Side-chain swaps in a minibinder against a Bacillaceae HNH domain-containing protein

The starting design is a 63-residue minibinder that rests two helices against a largely helical face of an HNH domain-containing protein from Bacillaceae. All structures and binding effects described here are computed, and none is measured.

Target sequence: MRKVKRPNDLPLDVLLTCISNYQDSYLVKRLKSIGPEVEAVSEIFEDKVKNQRLHTLEPHDNVMSIVTTQEMKNVYNDKFVKKGQPGRDIYDRLLNAPTLNKCPFCGYRVVSTLDHHLPKAKYPTLAVTPTNLIPSCFDCNKTKTAVRPLTPQEETLHPYFDNVEDDLWLKANVIEQFPIVFKYYVDKPDNWDELTFQRVKNHFKVFELGKLFSILAAGELPMRELTLNRIYYKAGSDILRLQLKDYAESVEQVHLNSWQAAMFRALEESEWFIQEYFSHQGKQNA

Starting binder sequence: MDLQLKSYAIALRYLLEKFNENSPRFEFDPKGVRSSDNYVSYKDNGETISLDKKQLLDMFADF

This is the structural model for those sequences.
């Protein structure tokens, strides 16, 4: 999970911007009247995210018995997301916040949507709250679904408020077979408490990152295999290990926790890969 | 508790800033935020005006 700089947009200002072109004066009056509630619930949401108490924020239907859940969903869909509508410039700004337009959840796919951290169907008051809207790829958004957390451990990481980039937790093992398989997992850093570890494990499971990273690594190794094979036979296994270490260190300078860094470290640390893989691979195809 | 009233105070301050953009008149009163009474306050030419939740919502409805 990669950190994203939080938006500075006020939830109240976003709501008022989105509804600025409605023509039904009665609907507009009702939507304006809940503005203070939108601001209040948004502040409570942020406090609970920061303090791992988000599971205690109760779902609701309708906003104050004044605005319906569907009316708030329509504000998001029709005025915030839809091109040419008053909120679209805010939507685009949120969408473009991640570095290089990469999804903060997987670090691999291109951002294409905003993910409701708490679902708008269960928390309509937060439907257009900027800190409830995380830029994500389509697959991570779909895989997460609309499930709310019921425990602190089930609170997935929040890219605006959580930082797990400074400690090494993403690791992989080489499974000694042909073709080679990488198994990704969360390794607990010594300085993490148990809650942080359980939240990162849950996040890794919810977004199916183990499956994604295993597939990516399996596709990456063949593209490098000719070069690594040449290093093994021409320069020896010690130089092969140094090359893999250099690859890992280069990637780690950008992101300590990446599927590439974990793959190169797994290969570097595998005596079977370093000493035996290239000799056995030739024999199997004979 | 204090977070909800703090947020209503932020919302009131937002509205006062919008009213003041053309002709400064209103002053947000941070001392008027009281959790036991669930209301917020502002000053109009030195006179303290207190709003309960309904009055704040009505002010926003007409903005």
């Amino acid at each position: 999970m990669r950190k994203v700089k939080r938006p500075n947009d006020l939830p109240l200002d976003v709501l008022l911007t989105c509804i600025s072109n409605y023509q039904d004066s009665y609907l507009v009056k009702r939507l304006k009247s809940i503005g203070p509630e939108v601001e209040a619930v948004s502040e409570i949401f942020e406090d609970k995210v920061k303090n791992q108490r988000l599971h205690t924020l109760e779902p609701h239907d309708n906003v104050m018995s004044i605005v319906t859940t569907q009316e708030m969903k329509n504000v998001y869909n029709d005025k915030f997301v839809k091109k040419g509508q008053p909120g679209r410039d805010i939507y685009d700004r949120l969408l473009n916040a991640p570095t290089l337009n990469k999804c903060p959840f997987c670090g691999y796919r291109v951002v294409s949507t905003l993910d409701h951290h708490l679902p708008k169907a269960k928390y309509p008051t937060l439907a257009v709250t900027p800190t409830n809207l995380i830029p994500s790829c389509f697959d991570c958004n779909k895989t997460k679904t609309a499930v709310r957390p019921l425990t602190p451990q089930e609170e997935t990481l929040h890219p605006y408020f959580d930082n797990v980039e400074d400690d090494l937790w993403l690791k992989a093992n080489v499974i000694e077979q042909f073709p080679i398989v990488f198994k990704y997992y969360v390794d607990k850093p010594d300085n993490w408490d148990e809650l942080t570890f359980q939240r990162v494990k849950n996040h890794f499971k919810v977004f199916e990152l183990g499956k994604l990273f295993s597939i990516l690594a399996a596709g990456e190794l063949p593209m490098r295999e000719l070069t690594l094979n040449r290093i093994y036979y021409k320069a020896g296994s010690d130089i092969l290990r140094l090359q893999l270490k250099d690859y890992a260190e280069s990637v780690e300078q950008v992101h300590l926790n990446s599927w590439q860094a974990a793959m190169f470290r797994a290969l570097e640390e595998s005596e079977w890969f370093i000493q035996e893989y290239f000799s056995h691979q030739g024999k199997q195809n004979a | 508790m204090d977070l909800q009233l703090k947020s209503y105070a932020i919302a009131l301050r937002y509205l006062l800033e919008k009213f003041n953009e053309n002709s400064p008149r209103f002053e947000f009163d941070p001392k008027g935020v009281r959790s036991s009474d669930n209301y917020v306050s502002y000053k109009d030419n030195g006179e303290t005006i207190s709003l309960d939740k309904k009055q704040l919502l009505d002010m926003f409805a007409d903005f």

The binder's first helix lies across target Pro36, Glu39 and Ala40 and reaches Leu12, Asp13 and Leu16. Its second helix also covers target Pro36 and extends to Lys29, Ser33 and Met64. Each round makes swaps in the binder and is compared with the parent, the best design up to that point.

Round 1 makes Ile10→Asn/Tyr14→Arg/Gly32→Ala/Asp44→Glu. Ile10 lies against target Glu39, and Tyr14 touches target Leu12, Asp13 and Leu16, with a hydrogen bond to Asp13. The other two have no stable contact with the target. The result is a large predicted gain, and this variant becomes the parent. Asn10 hydrogen-bonds to target Glu43, while Arg14 forms salt bridges with target Glu39 and Glu43 and touches Leu10. Binder Lys18 now pairs with target Asp13 and touches Leu16, and binder Ala11 gains contact with Glu39. Polar and basic groups probably suit this acidic patch, although no swap can be credited individually.

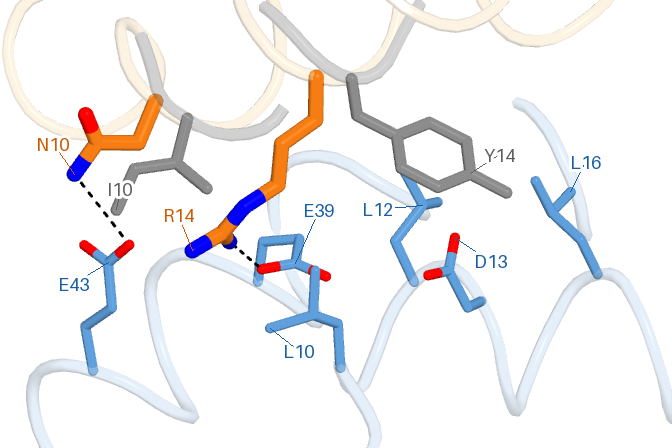
Tyr14→Arg and Ile10→Asn near target Leu10, Asp13, Glu39 and Glu43, with old side chains gray, new ones orange and target residues blue. Only one of the repeated predictions is pictured each time, with dashes for its possible hydrogen bonds; some don't hold up in repeat predictions, and the text doesn't count them.

Round 2 tests Ala61→Phe, in the second helix, where the alanine sits against target Lys29 and Ser33. The swap is predicted to be strongly deleterious. No reliable binding pose emerges, plausibly because a phenyl ring cannot fit where a methyl group meets the target.

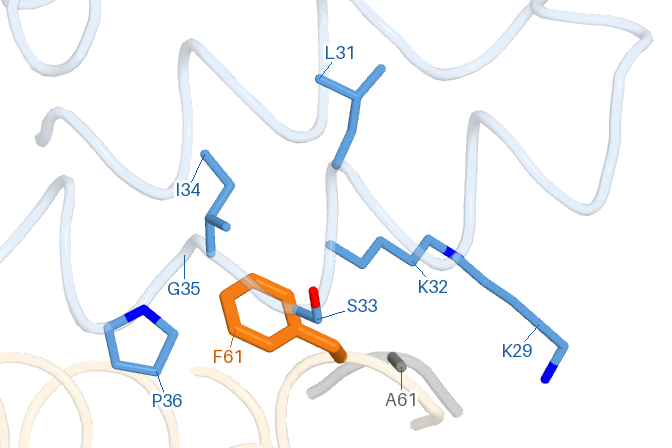
Ala61→Phe, overlaid on the parent's pose, near target Lys29, Lys32 and Ser33.

Round 3 combines Asn22→Lys/Ser35→Pro, in the first helix and a loop respectively. Neither original residue holds a contact with the target. A large loss is predicted, and the binder's placement becomes uncertain. Direct contacts do not explain this, though proline's restricted backbone could disturb the binder's own fold.

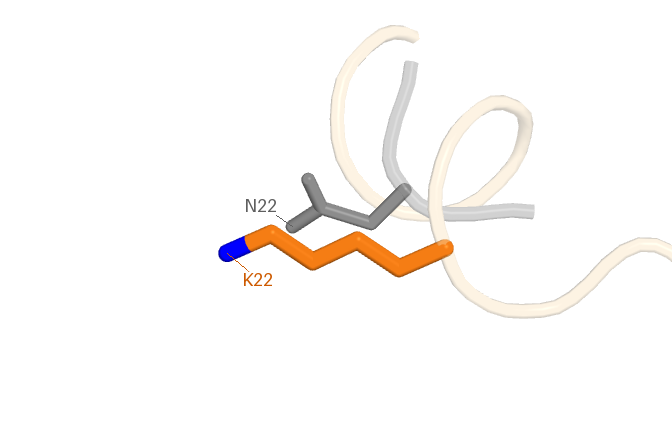
Asn22→Lys, with no target residue close enough to be drawn.

Round 4 makes Phe19→Lys/Ser35→Pro, again replacing residues with no lasting target contact. The predicted effect is strongly negative. The new side chains also stay off the target, but the interface adjusts. Binder Gln4 and Ser7 gain hydrogen bonds to target Glu37 and Glu43 respectively, and Ser7 touches Ala40. Meanwhile, binder Asn10 loses its bond to Glu43 and Lys18 leaves target Leu16. Pro35 is common to this round and the previous one, making it a suspect, though it is not tested alone.

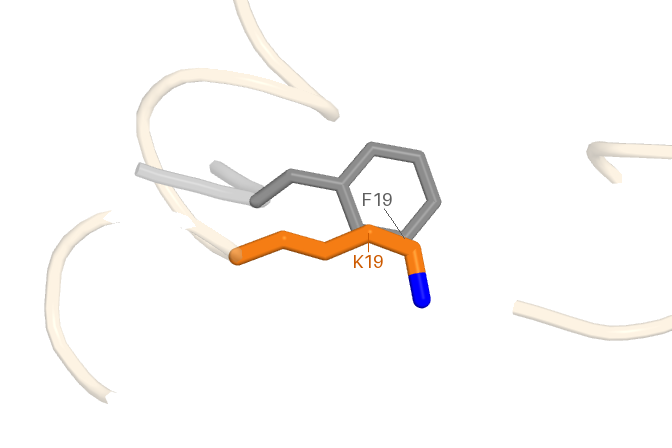
Phe19→Lys, with no target residue within drawing range.

Round 5 introduces Leu3→Asn near the binder's N-terminus, where the leucine rests on target Ile44. This is predicted to weaken binding greatly. The model cannot place the variant with confidence, which suggests that this nonpolar contact anchors one end of the interface and that a short polar amide cannot replace it.

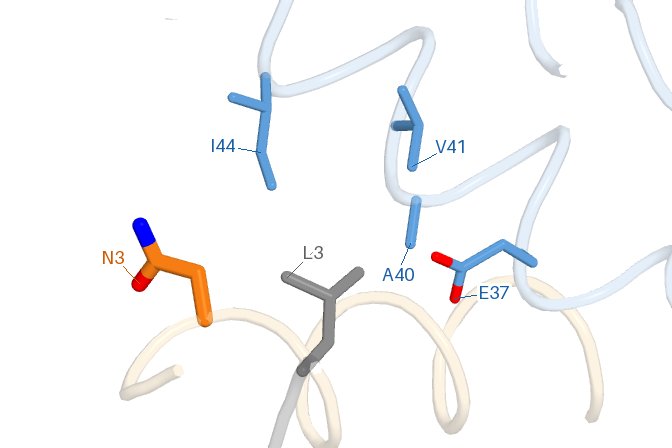
Leu3→Asn, overlaid on the parent's pose, near target Ala40, Val41 and Ile44.

Round 6 makes Leu3→Gly/Lys18→Ala/Leu57→Gln/Phe63→Leu. Leu3 touches target Ile44, Lys18 engages Asp13 and Leu16, and Leu57 covers Ser33, Pro36 and Met64. Phe63 lies on target Leu16 and hydrogen-bonds through its backbone to Lys32. The set gives a large predicted loss, with no dependable pose. It removes a salt bridge partner and reduces nonpolar surface at three other sites, so the cost may be shared.

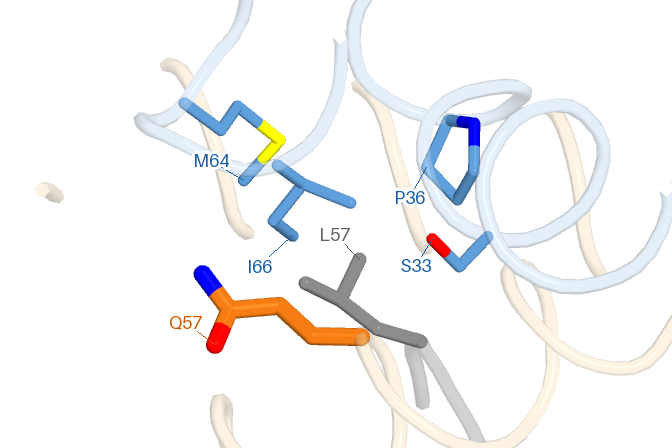
Leu57→Gln, overlaid on the parent's pose, near target Ser33, Pro36, Met64 and Ile66.

Round 7 tests Arg14→Tyr/Lys18→Met/Phe60→Met/Phe63→Met. Arg14 and Lys18 supply the salt bridges to target Glu39, Glu43 and Asp13. Phe60 contacts target Leu12 and Pro36, and Phe63 contacts Leu16 and Lys32. The combination is predicted to be highly deleterious, and the binding mode is unresolved. Removing two positive charges from the acidic patch is a likely cause, but exchanging two rigid rings for flexible methionines may also contribute.

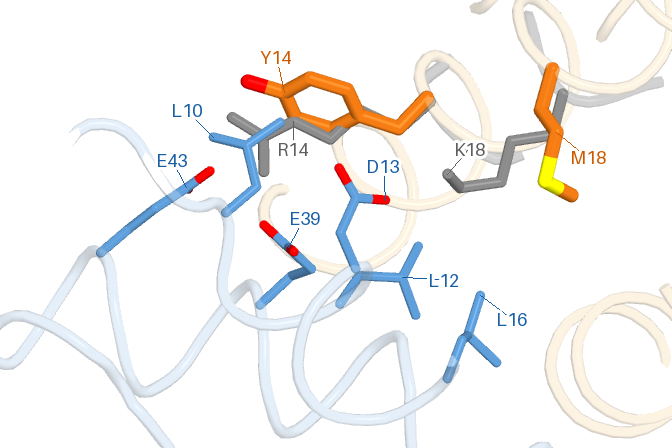
Arg14→Tyr and Lys18→Met, overlaid on the parent's pose, near target Asp13, Leu16, Glu39 and Glu43.

Round 8 pairs Leu3→Ala/Ala61→Asn, changing the residues that meet target Ile44 and target Lys29 and Ser33, respectively. The predicted effect is again strongly negative, and no trustworthy pose is found. Alanine may be too short to reach Ile44, while asparagine may crowd the space at position 61. Their separate effects are unknown.

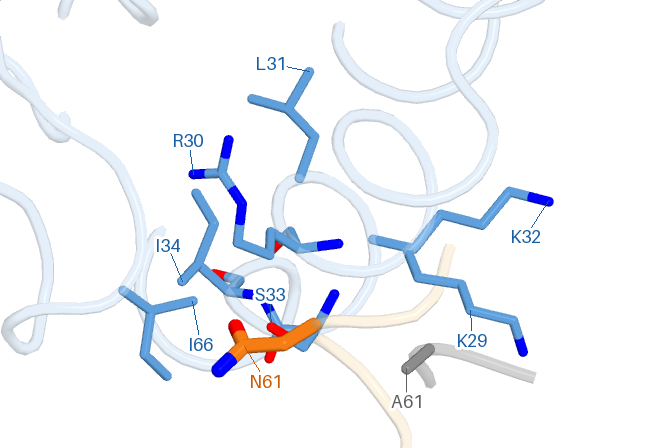
Ala61→Asn, overlaid on the parent's pose, near target Lys29, Lys32 and Ser33.

Round 9 makes Gln4→Glu in the N-terminal loop, where the glutamine has no persistent target contact. The swap is predicted to be beneficial, and Glu4 is carried forward in the new parent. The glutamate makes no stable contact either, so the interface offers no explanation. A negative charge near the start of a helix can stabilize it, which is one possible indirect cause.

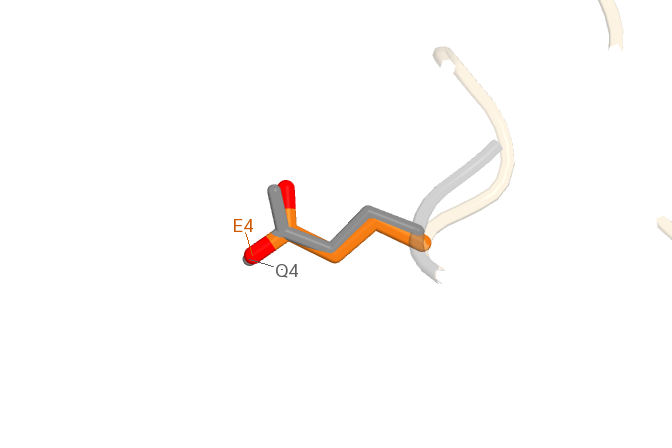
Gln4→Glu, with no target residue near enough to be shown.

Round 10 makes Leu3→Lys/Arg14→Leu/Lys53→Arg/Phe63→Tyr. Leu3 contacts target Ile44, Arg14 touches Leu10 and pairs with Glu39, Lys53 only grazes Met64, and Phe63 meets Leu16 and Lys32. Together the swaps are predicted to weaken binding sharply. The variant has no well-defined placement. A charge beside target Ile44 and a nonpolar side chain among the glutamates both look mismatched, although neither is isolated here.

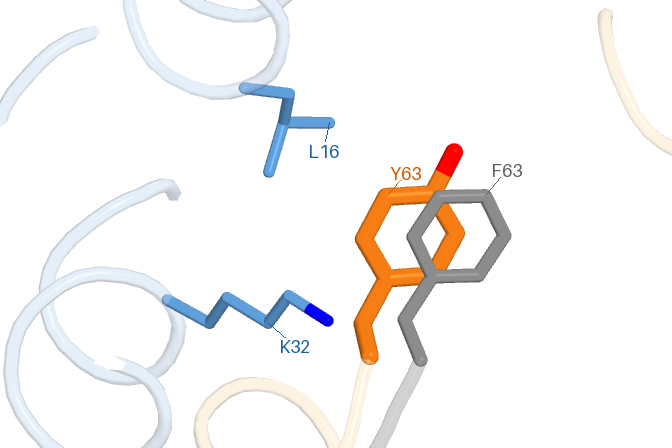
Phe63→Tyr, overlaid on the parent's pose, near target Leu16 and Lys32.

Round 11 tests Leu56→Asn, in the second helix, where the leucine contacts target Pro36. The outcome is a large predicted loss, without a credible pose. The proline ring presents a nonpolar surface, which a polar side chain probably covers poorly. Asparagine is also less favorable than leucine within a helix.

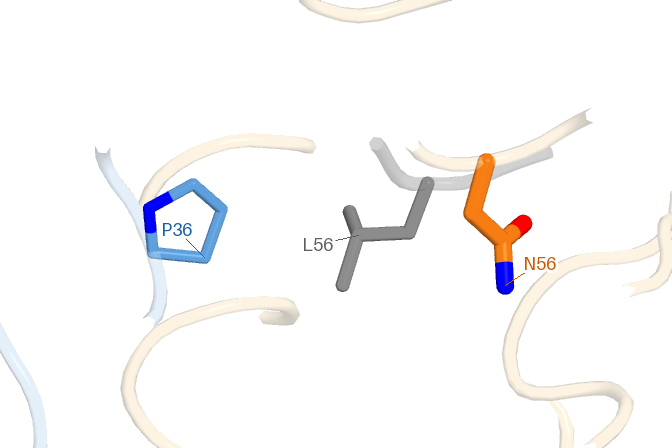
Leu56→Asn beside target Pro36.

Round 12 combines Phe19→Lys/Ile49→Lys, in the first helix and second strand. Neither original residue maintains contact with the target. The pair is predicted to strengthen binding, and both lysines pass into the new parent. Neither forms a steady target contact, and binder Lys18 loses its contact with target Leu16, so the contacts do not account for the gain. Added positive charge may complement the acidic target face from a distance. Since Lys19 is accommodated here, Pro35 looks the likelier cause of the loss in round 4.

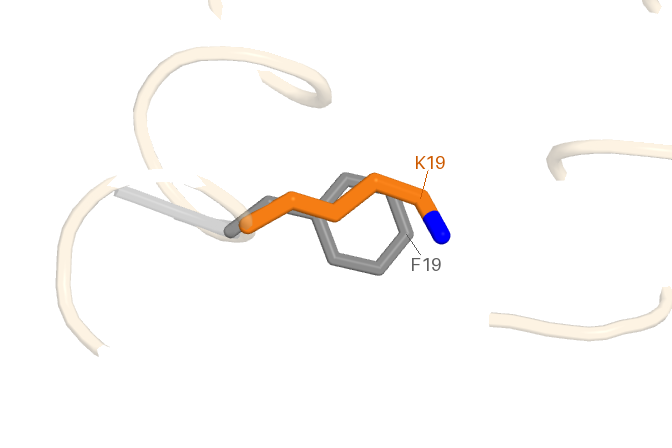
Phe19→Lys, with no target residue close enough to appear.

Round 13 makes Leu3→Met/Tyr8→Gln/Phe60→Asn/Ala61→Leu. Tyr8 lies across target Pro36, Glu37 and Ala40 and hydrogen-bonds to Glu37. Leu3 meets target Ile44, Phe60 meets Leu12 and Pro36, and Ala61 meets Lys29 and Ser33. The set is predicted to be severely deleterious, leaving the pose undetermined. Losing two aromatic rings around target Pro36 could explain this, as could the extra bulk at binder position 61.

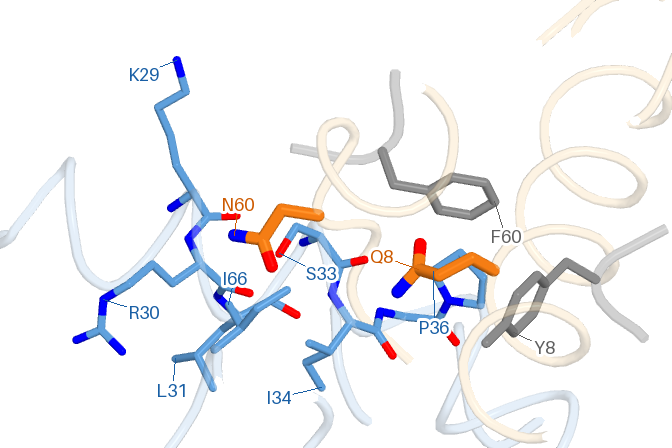
Tyr8→Gln and Phe60→Asn, overlaid on the parent's pose, near target Ser33, Ile34, Gly35 and Pro36.

Round 14 tests Tyr8→Arg alone, replacing the residue that covers target Pro36 and Ala40 and bonds to Glu37. A large loss is predicted, and the binder is no longer placed reliably. Arginine could in principle pair with Glu37, but that evidently does not compensate. The site probably needs the flat ring against Pro36 and Ala40.

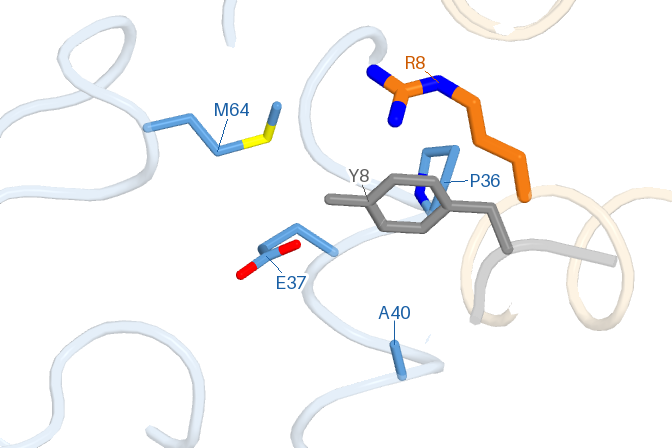
Tyr8→Arg near target Pro36, Glu37, Ala40 and Met64.

Round 15 pairs Tyr8→Asn/Lys18→Asp. Tyr8 has the same three target contacts, and Lys18 forms a salt bridge with target Asp13. The predicted effect is strongly negative, with no convincing pose. Asparagine lacks the ring's surface and reach, and Asp18 would put a like charge near Asp13, so either swap could be responsible.

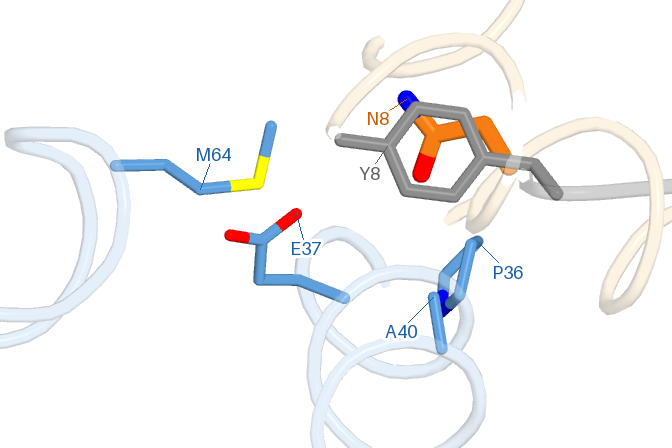
Tyr8→Asn, overlaid on the parent's pose, near target Pro36, Glu37 and Ala40.

Round 16 makes Met1→Arg/Leu3→Tyr/Ser7→Trp/Tyr8→Val. Met1 brushes target Glu37, Val41, Ile44 and Leu57, and Ser7 only skims Ala40. Leu3 rests on target Ile44, and Tyr8 on Pro36, Glu37 and Ala40. The swaps are predicted to weaken binding greatly, and the arrangement of the complex is uncertain. Valine offers neither tyrosine's ring nor its hydroxyl, and the large aromatics at binder positions 3 and 7 may be hard to accommodate.

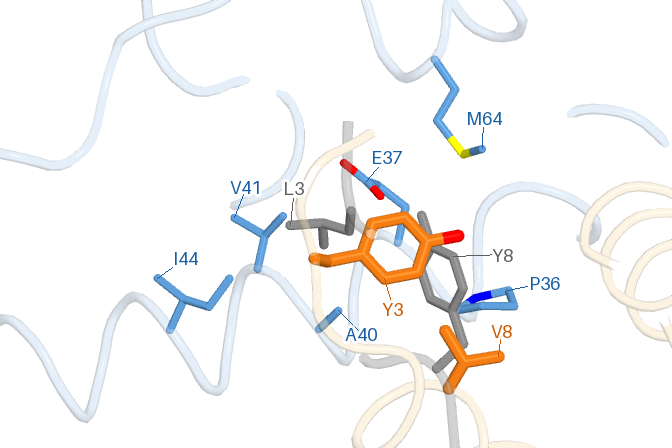
Tyr8→Val and Leu3→Tyr near target Pro36, Glu37, Ala40, Val41 and Ile44.

Round 17 tests Leu56→Lys, replacing the leucine that contacts target Pro36. The result is a large predicted loss. The binder shifts, and Lys56 makes only glancing contact with target Ser33, Met64 and Ile66. Binder Tyr8 loses its bond to Glu37 and its contact with Ala40, and Asn10 loses its bond to Glu43. Binder Leu3 reaches target Asp47, while Glu4 touches Ile44 and approaches the like-charged Glu37. Together with the asparagine result, this suggests that nonpolar contact between position 56 and target Pro36 helps hold the whole binder in register.

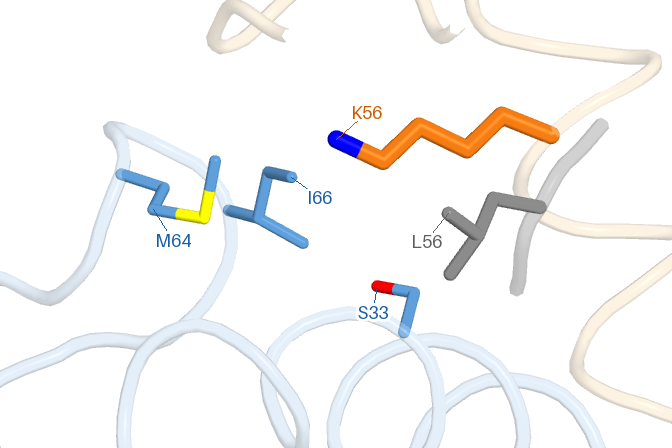
Leu56→Lys, with parent and variant superimposed, near target Ser33, Met64 and Ile66.

The best design overall is the round 12 variant, which carries Gln4→Glu/Ile10→Asn/Tyr14→Arg/Phe19→Lys/Gly32→Ala/Asp44→Glu/Ile49→Lys. It shows a large predicted gain over the starting design, and its interface is modelled with confidence.

Final binder sequence: MDLELKSYANALRRLLEKKNENSPRFEFDPKAVRSSDNYVSYKENGETKSLDKKQLLDMFADF

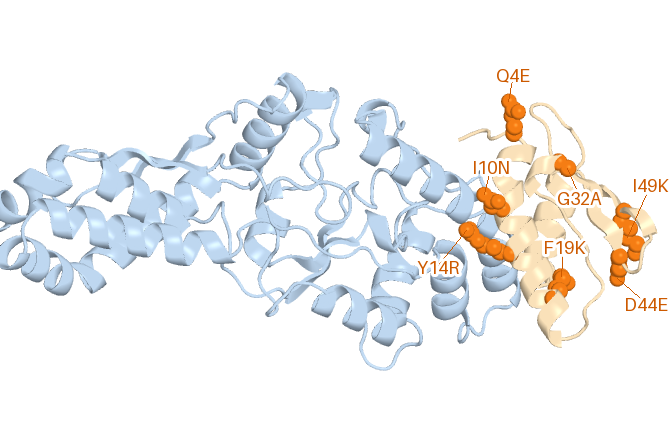
The final complex, with the target pale blue, the binder pale orange and side chains that differ from the start as orange spheres.

For this target, the predictions favor nonpolar cover over Pro36, supplied by binder Tyr8, Ala11, Leu56, Leu57 and Phe60. Single swaps support an aromatic ring at position 8, whose hydroxyl also bonds to target Glu37, and a leucine-like side chain at 56. They also support a nonpolar residue at position 3 against target Ile44 and a small one at 61 against Lys29 and Ser33. Leu57, Phe60 and Phe63, the last resting on target Leu16, are changed only in combinations, so the case for keeping them is less direct.

Around this core, the predictions favor complementary polar groups: binder Arg14 for target Glu39 and Glu43, Asn10 for Glu43, and Lys18 for Asp13. Binder Asp62, never varied, pairs with target Lys29. Away from the contacts, Glu4 and the Lys19/Lys49 pair are favored for reasons that remain unclear. The predictions argue against replacing binder Leu3, Tyr8 or Leu56 with small polar or charged residues and against bulk at position 61. More tentatively, they disfavor removing the positive charges at 14 and 18 or placing proline at 35.